# Editing a minibinder against YbeY

Target, the endoribonuclease YbeY from Rhizobium leguminosarum bv. trifolii: MAELDIQISVDDIGWPGEETLLSFCERVLGAAVIYLRDSEKQPFPTMPPEVSLVFTDDASIQDINAEWRGKDKATNVLSFPAFPVRPGKMPGPMLGDIIIARETVERETIELEKSFDDHLTHLLVHGFLHLLGYDHMNSDEAEIMEGLETRILAQLGLSDPYEGQDLKMEP

Starting binder, 83 residues: MKIPAKLLRFYMQARRLMRYLARIYGVSEDDAEFDFNPKEGIVKIKVGGHEYLLKYDPDKKDSFFVYHDGNSLEFPFPKAKDR

Computed backbone of the complex, before any changes:
């Protein structure tokens, strides 16, 4: 049984095909759900909640970022919760959107000396936690969210992404 | 059709509402009607014998409205998150 109802849109030809991305995202986010439910006691609805993933480019995400965050620049990932949600509480049946820009992710993999798949895995988990209400507005929140990310990534066989100062965790 | 950035969240909310309603009413998404008017900021959804009208004014960016059975609900957009 799928842990999530994943809806994918691939808007950039440079991304892997939709079937490949769906399999990848089901594995990554499925592991996140299993870990959060079983080890962190995160409640989930009986029916698999829906999440939308948009795989796009820098130009598109820049326009979206400008409109919705007032920042006219590309970024690696944006998360749009569908409804208000609080960490650890029962989410709704529809979580929201995670939007990822290929070119920024590719540049970051070079800078971080990580594989594309490992970096994408981290960004998907990060965006997913935002859709569950986790944030990093202060050090207490950041510690909780980063800890969850690290433990979820460990389930997937990945090392701690927060070793050193590579990416900023901002609201 | 390419969705303008200012309408993207509204459009995505409308699409997921349609999918959710199809699931709730036990019908295929193929049997739902989805009519998006970007110039007016309107989506009309027909699903399971029910009609929904969604309205959004991108100049305000506060929220969108869902009209069904003579009632309306306002749905704010939660804060967008970066990494």
């Amino acid at each position: 049984m799928a842990e999530l109802d994943i809806q994918i849109s691939v808007d950039d030809i440079g991304w892997p095909g939709e079937e490949t991305l769906l399999s990848f995202c089901e594995r990554v986010l499925g592991a996140a759900v299993i870990y959060l439910r079983d080890s962190e006691k995160q409640p989930f609805p009986t029916m698999p909640p829906e999440v939308s993933l948009v795989f796009t480019d820098d130009a598109s995400i820049q326009d979206i970022n400008a409109e919705w965050r007032g920042k006219d620049k590309a970024t690696n990932v944006l998360s749009f919760p569908a409804f208000p949600v609080r960490p650890g509480k029962m989410p709704g049946p529809m979580l929201g959107d995670i939007i990822i820009a290929r070119e920024t992710v590719e540049r970051e993999t070079i800078e971080l000396e990580k594989s594309f798949d490992d970096h994408l895995t981290h960004l998907l988990v990060h965006g997913f936690l935002h859709l569950l209400g986790y944030d990093h507005m202060n050090s207490d929140e950041a510690e909780i969210m980063e800890g969850l990310e690290t433990r979820i990534l460990a389930q997937l066989g990945l090392s701690d992404p927060y070793e050193g100062q590579d990416l900023k965790m901002e609201p | 059709m390419k969705i303008p950035a200012k309408l993207l969240r509204f459009y995505m909310q409308a699409r997921r509402l349609m999918r959710y309603l199809a699931r709730i009413y036990g019908v295929s998404e193929d049997d739902a009607e989805f009519d998006f008017n970007p110039k007016e900021g309107i989506v009309k959804i027909k699903v399971g014998g029910h009609e929904y009208l969604l309205k959004y004014d991108p100049d305000k960016k506060d929220s969108f409205f869902v009209y069904h059975d003579g009632n309306s609900l306002e749905f704010p957009f939660p804060k967008a998150k970066d990494r």

The binder's first helix lies across target I64, W68 and F80 and continues past D97, S52, E50 and M94. Its C-terminal loop follows the target's S79 to P84 stretch and ends near H126, H130 and D135.

All structures and outcomes here are computed, with no affinities measured. Every edit is to the binder, and each mutant is compared with the parent, the best design so far.

## Mutant 1

For K6R, L8F, D59E and F75H, predicted binding is higher. Binder L8 reached only target I64, whereas F8 also meets F80 and I99. Fuller coverage of this hydrophobic patch is a plausible cause, though L8F is not tested alone. Binder positions 6 and 75 keep their partners, target E67 and F83, and 59 stays off the interface. This mutant becomes the parent.

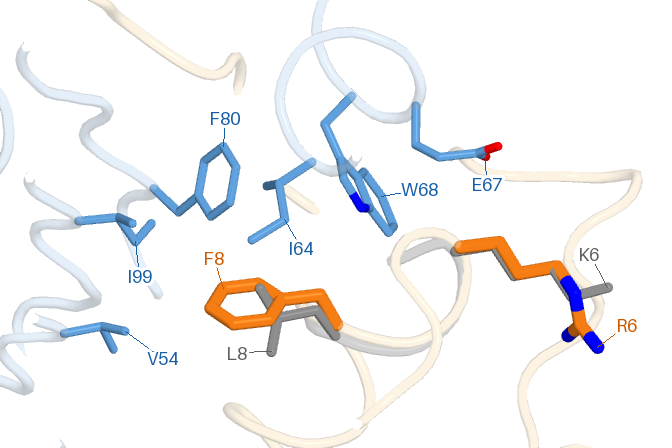
L8F and K6R near target I64, E67, F80 and I99, with old side chains gray, new ones orange and target residues blue. These views use one predicted model apiece and draw its polar contacts as dashes; a bond that most other predictions lack is treated as absent in the text.

## Mutant 2

With Y20L, P78M and K79L, modelled binding worsens. Binder P78 nestled against target P81 through P84, but methionine only grazes that stretch, perhaps missing the rigid ring's fit. Binder L20 keeps target M94 and loses P93, position 79 remains marginal, and the pose shifts. The parent stays.

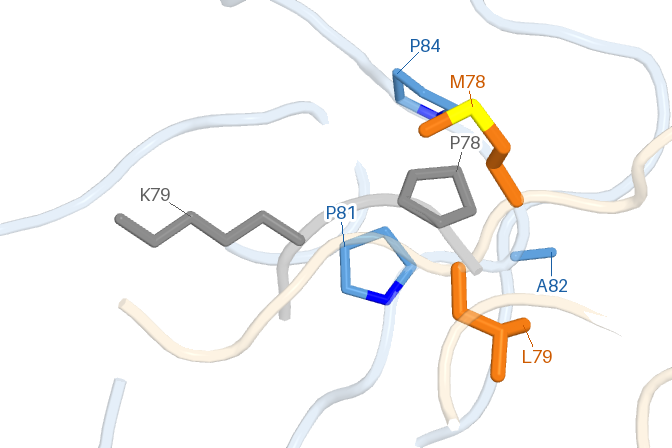
P78M and K79L near target P81, A82 and P84, with the old binder laid onto the new pose.

## Mutant 3

The R9F, L17F, R19K and F77L variant shows a large predicted loss against the parent. Binder F9 adds contact with target D97 and I99 but cannot make arginine's hydrogen bond to the P81 backbone. Binder L77 hardly reaches target W68, K19 keeps the E50 salt bridge but loses Q7, and F17 has no steady partner. Extra hydrophobic contact apparently does not cover these losses.

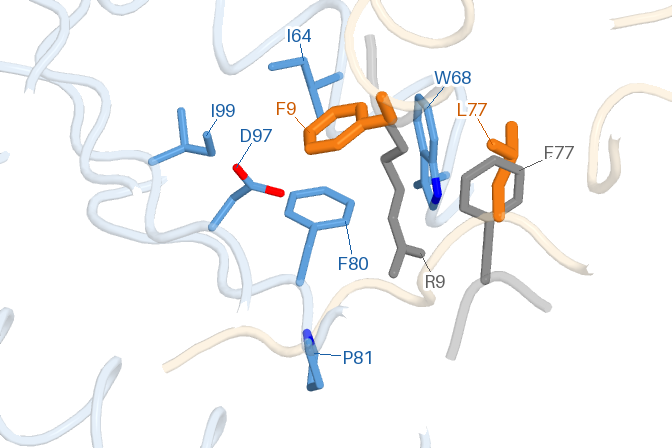
R9F and F77L near target W68, F80, P81, D97 and I99.

## Mutant 4

For F8K, R16W, R23V and K61R, expected binding is far lower. No reliable placement emerges, so only the old contacts offer clues. Binder K8 would bring charge to the hydrophobic patch, while W16 and V23 give up salt bridges to target D97 and D5. R61 retains the charge that paired with target E67.

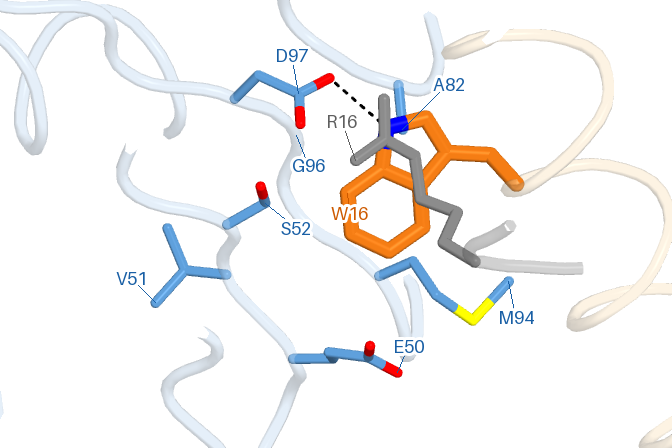
R16W near target E50, S52, M94 and D97.

## Mutant 5

With R16N, Y20D, Y56W and K79R, predicted binding worsens sharply, and the binding mode is uncertain. Binder D20 puts a carboxylate where a ring lay against target P93 and M94, probably a poor match. N16 gives up the salt bridge to target D97, while binder positions 56 and 79 had little contact to lose.

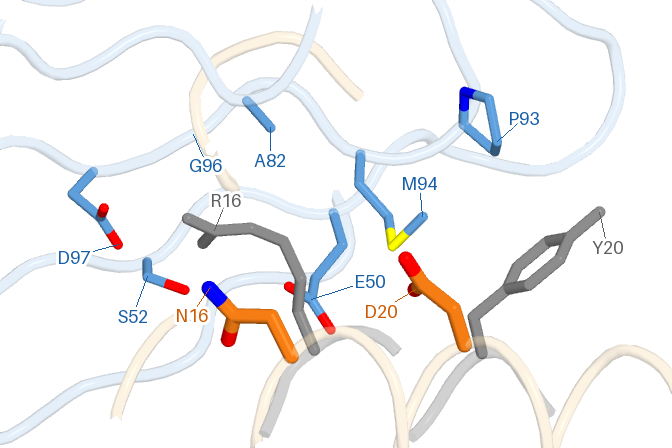
R16N and Y20D near target S52, P93, M94 and D97, with the variant laid onto the earlier design's pose.

## Mutant 6

The K2N, R19K and P78F variant comes out far behind the parent in predicted binding. Binder F78 holds none of proline's contacts, and in the shifted pose Y20 leaves target P93 and M94. Binder K19 moves its salt bridge from target E50 to D5, and N2 loses only a faint touch. The loop's lost fit looks the likeliest cause.

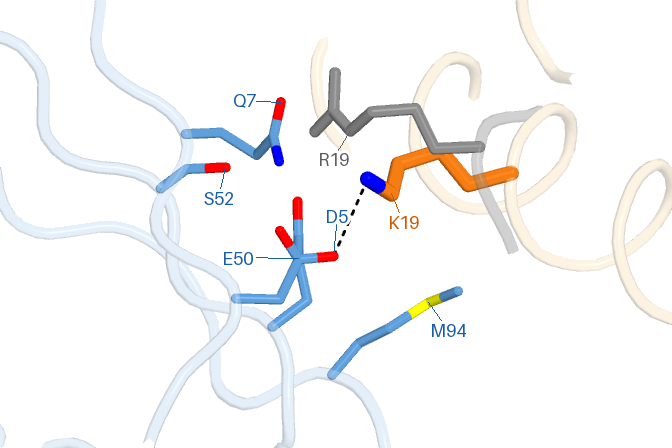
R19K near target D5, Q7 and E50.

## Mutant 7

For F8A, Y20W, R23T and R83N, computed binding is much lower, with no dependable complex. Binder A8 is probably too small to span target I64, F80 and I99, and T23 cannot form the salt bridge to D5. W20 adds bulk beside target P93 and M94, while binder position 83 was only loosely engaged.

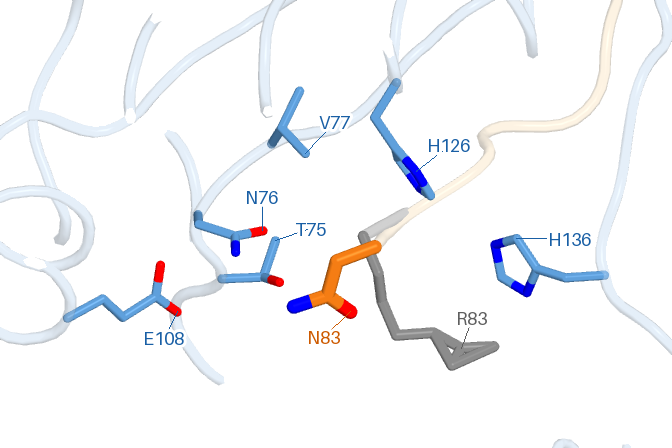
R83N near target N76, V77, H126 and H136.

## Mutant 8

With A5R, F77E, K79R and R83I, expected binding falls steeply, and the placement is unreliable. Binder A5 sat against target D63, I64 and E67, where arginine may not fit despite the nearby acids. E77 replaces a ring that touched target W68 with a charge. The other edits alter marginal contacts.

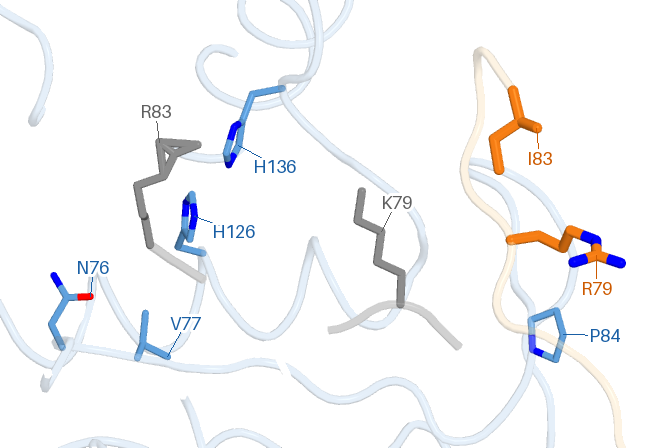
R83I and K79R near target N76, P84, H126 and H136, with the variant laid onto the earlier design's pose.

## Mutant 9

The F8L, R9W and K81E variant gives a large modelled loss, without a trustworthy structure. Binder K81 formed a salt bridge with target D135, which glutamate would be expected to repel. W9 also removes the side chain that bonded to the target P81 backbone, and L8 undoes the earlier enlargement.

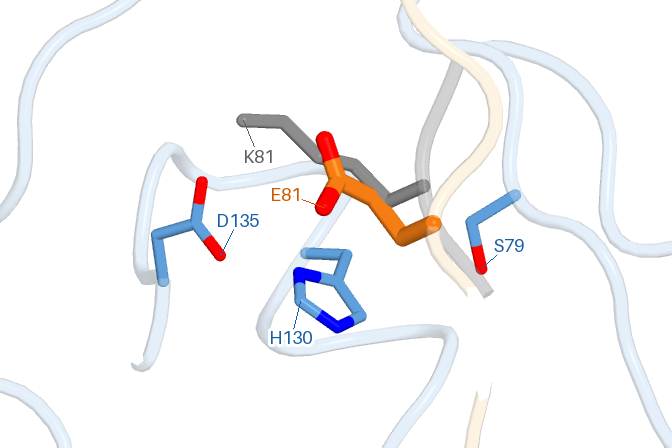
K81E near target S79, H130 and D135.

## Mutant 10

For R6K, H75Q, D82I and R83Q, predicted binding is about steady. Binder I82 loses the salt bridge to target R69, but its backbone bonds to H130 and now H136. Binder Q83 gains a hydrogen bond to target N76, K6 still touches E67, and Q75 loosens from F83. Either these side chains matter little or their effects cancel. The parent stays.

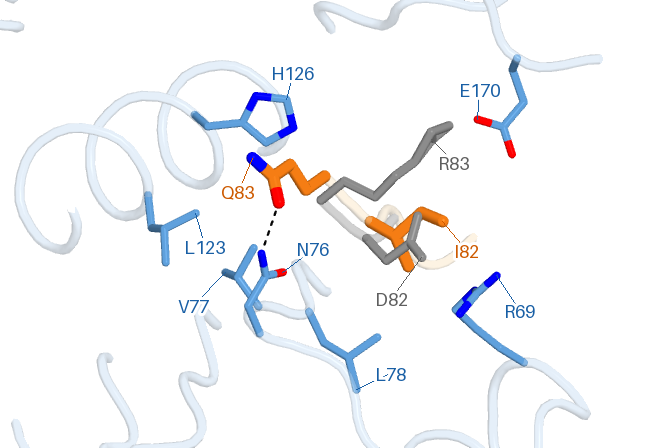
R83Q and D82I near target R69, N76 and H126.

## Mutant 11

With F8H, R19I, P78V and D82E, computed binding worsens greatly. Binder H8 keeps the patch contacts and bonds to target D97, but a polar ring may be costly to bury. Binder I19 loses the salt bridge to target E50, and V78 loses A82. Binder E82 pairs with both target R69 and K71, which does not rescue the mutant.

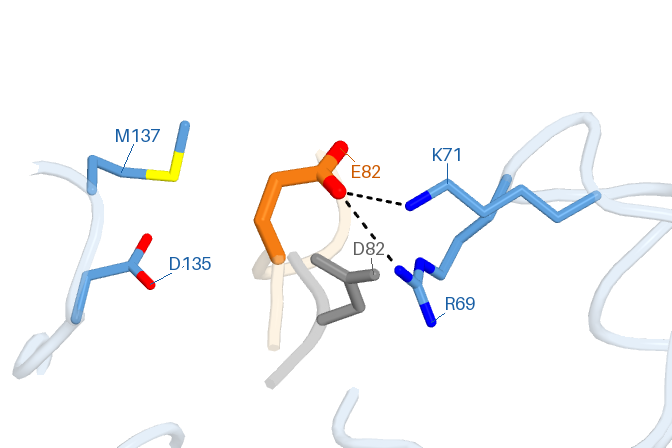
D82E near target R69, K71 and M137, with the old binder laid onto the new pose.

## Mutant 12

The F8T, R16Q and D82E variant yields a predicted loss relative to the parent. Binder T8 reaches only target I64, plausibly leaving the patch underfilled. Q16 trades the salt bridge with target D97 for a hydrogen bond. Binder E82 keeps target R69 and bonds to T75, but lies close to the like-charged E170.

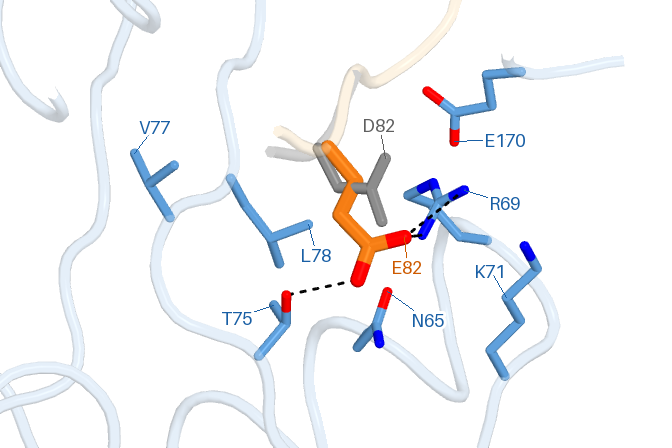
D82E near target R69, T75, L78 and E170.

## Mutant 13

For F8V, F77Y and D82S, modelled binding is far lower, and the binder's position is uncertain. Binder V8 may be too short for the patch. Y77 adds a hydroxyl to the ring that met target W68, and S82 drops the R69 salt bridge, a loss tolerated in mutant 10.

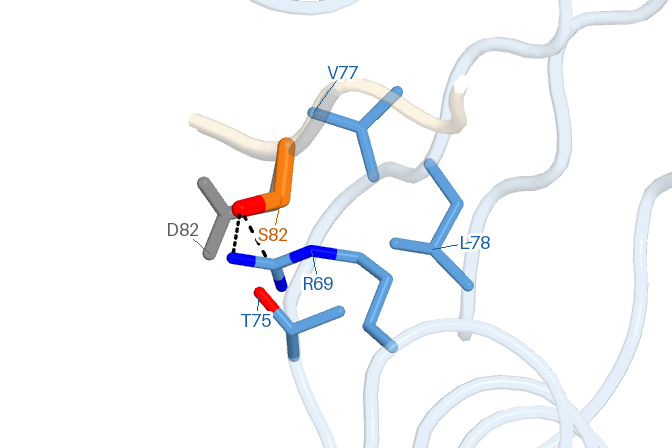
D82S near target R69, T75 and L78.

## Mutant 14

With F8N, Q13F, A80V and K81Q, predicted binding drops heavily, leaving no credible arrangement. Binder N8 is small and polar for the patch, and Q81 lacks the charge to pair with target D135. V80 adds bulk beside target R69 and F80, and F13 gives up a hydrogen bond to the A82 backbone. Their individual effects cannot be separated.

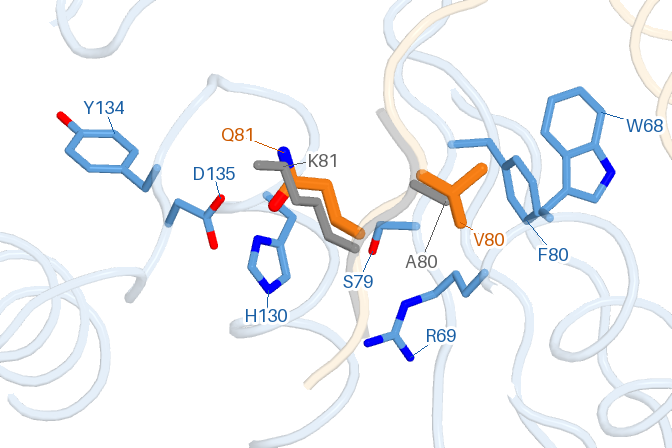
K81Q and A80V near target R69, F80, H130 and D135.

## Mutant 15

The A5V, R9K, R23Y and K81E variant falls far below the parent in expected binding, with no reliable fit. Binder F8 is intact here, so it does not suffice alone. E81 again reverses the charge facing target D135, and Y23 forfeits the D5 salt bridge. V5 may crowd target I64, while K9 may not reproduce arginine's contact with W68 and F80.

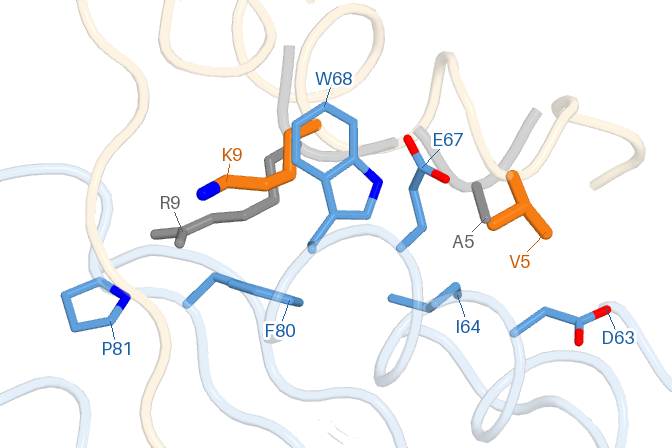
A5V and R9K near target I64, W68, F80 and P81.

## Mutant 16

For K2H, F8N, P78M and K81V, computed binding is much lower, and the complex is poorly defined. The binder loses its ring in the hydrophobic patch, its proline against target P81 through P84, and its charge facing D135. Any of these could contribute, whereas binder K2 only brushed target S60.

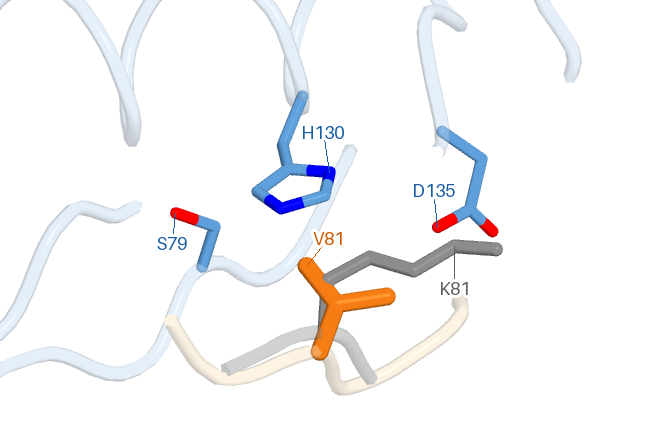
K81V near target S79, H130 and D135.

## Mutant 17

With Q13F, R16S and D82G, predicted binding improves. Binder F13 gives up its hydrogen bond but spreads from target A82 onto F83 and M94, nonpolar partners that suit a ring. S16 loses the salt bridge to target D97 yet bonds to E50 and S52. Binder G82 leaves target R69, while its backbone bonds to H130 and H136, and binder K79 now pairs with target D135.

The smaller residues may let the helix and tail settle better, though no edit is isolated. Q13F also appeared in mutant 14, whose other edits may have masked a benefit. This mutant becomes the parent.

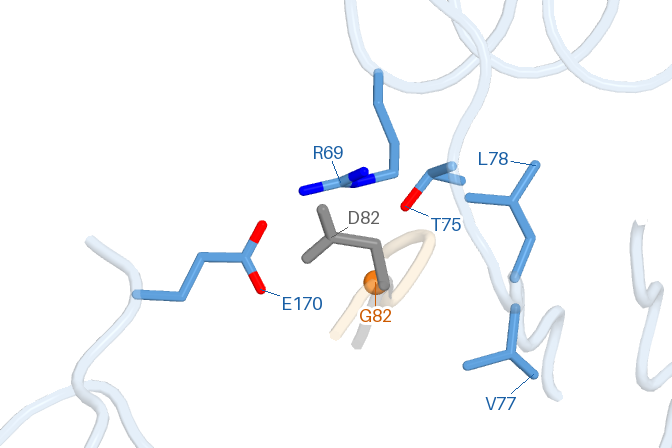
D82G near target R69, T75, L78 and E170.

## Mutant 18

The F8V, S16Y, R23F and G82L variant shows a large predicted loss against the new parent, with no dependable placement. Binder V8 shrinks the patch contact, Y16 may crowd target E50 and S52, and F23 loses the D5 salt bridge. L82 is a weaker suspect, since isoleucine was tolerated there.

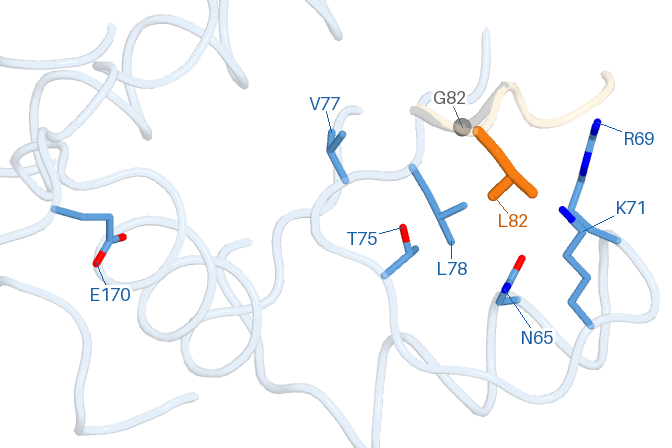
G82L near target R69, T75, L78 and E170.

## What this target wants

The best design is mutant 17, which carries K6R, L8F, Q13F, R16S, D59E, F75H and D82G. It has a confidently modelled interface and far better predicted binding than the start.

Final binder: MKIPARLFRFYMFARSLMRYLARIYGVSEDDAEFDFNPKEGIVKIKVGGHEYLLKYDPEKKDSFFVYHDGNSLEHPFPKAKGR

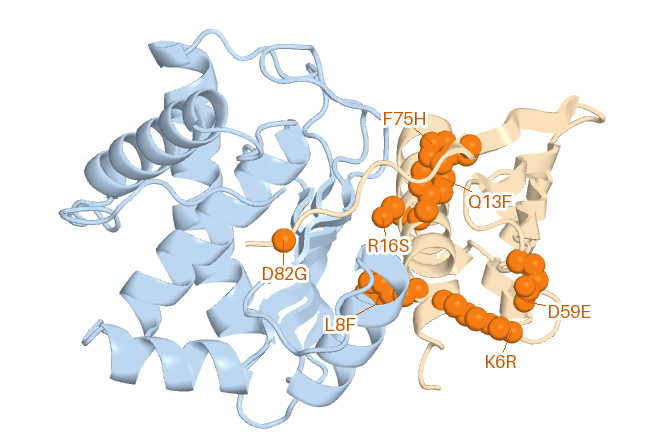
The final complex, with the target pale blue, the binder pale orange and side chains that differ from the start as orange spheres.

Because edits came in groups, these preferences are inferences. On the binder's helix, the predictions favor phenylalanine at 8 against target I64, F80 and I99, and every mutant replacing it fares worse. They also favor a small A5, R9 beside target W68 and F80, and Y20 against P93 and M94. Binder R19 and R23 supply positive charges for target E50 and D5. The best design pairs an aromatic F13 over target F83 and M94 with a small, polar S16.

In the binder's tail, the predictions favor F77 against target W68, a rigid P78 along P81 through P84, and K81 facing D135. Binder position 82 seems to work mainly through its backbone and does not need an acid, while 6, 75 and 83 tolerate some change.

The changes to avoid, by these predictions, are small or polar residues at binder position 8, added bulk at 5, replacement of P78, and loss of the positive charge at 19, 23 or 81.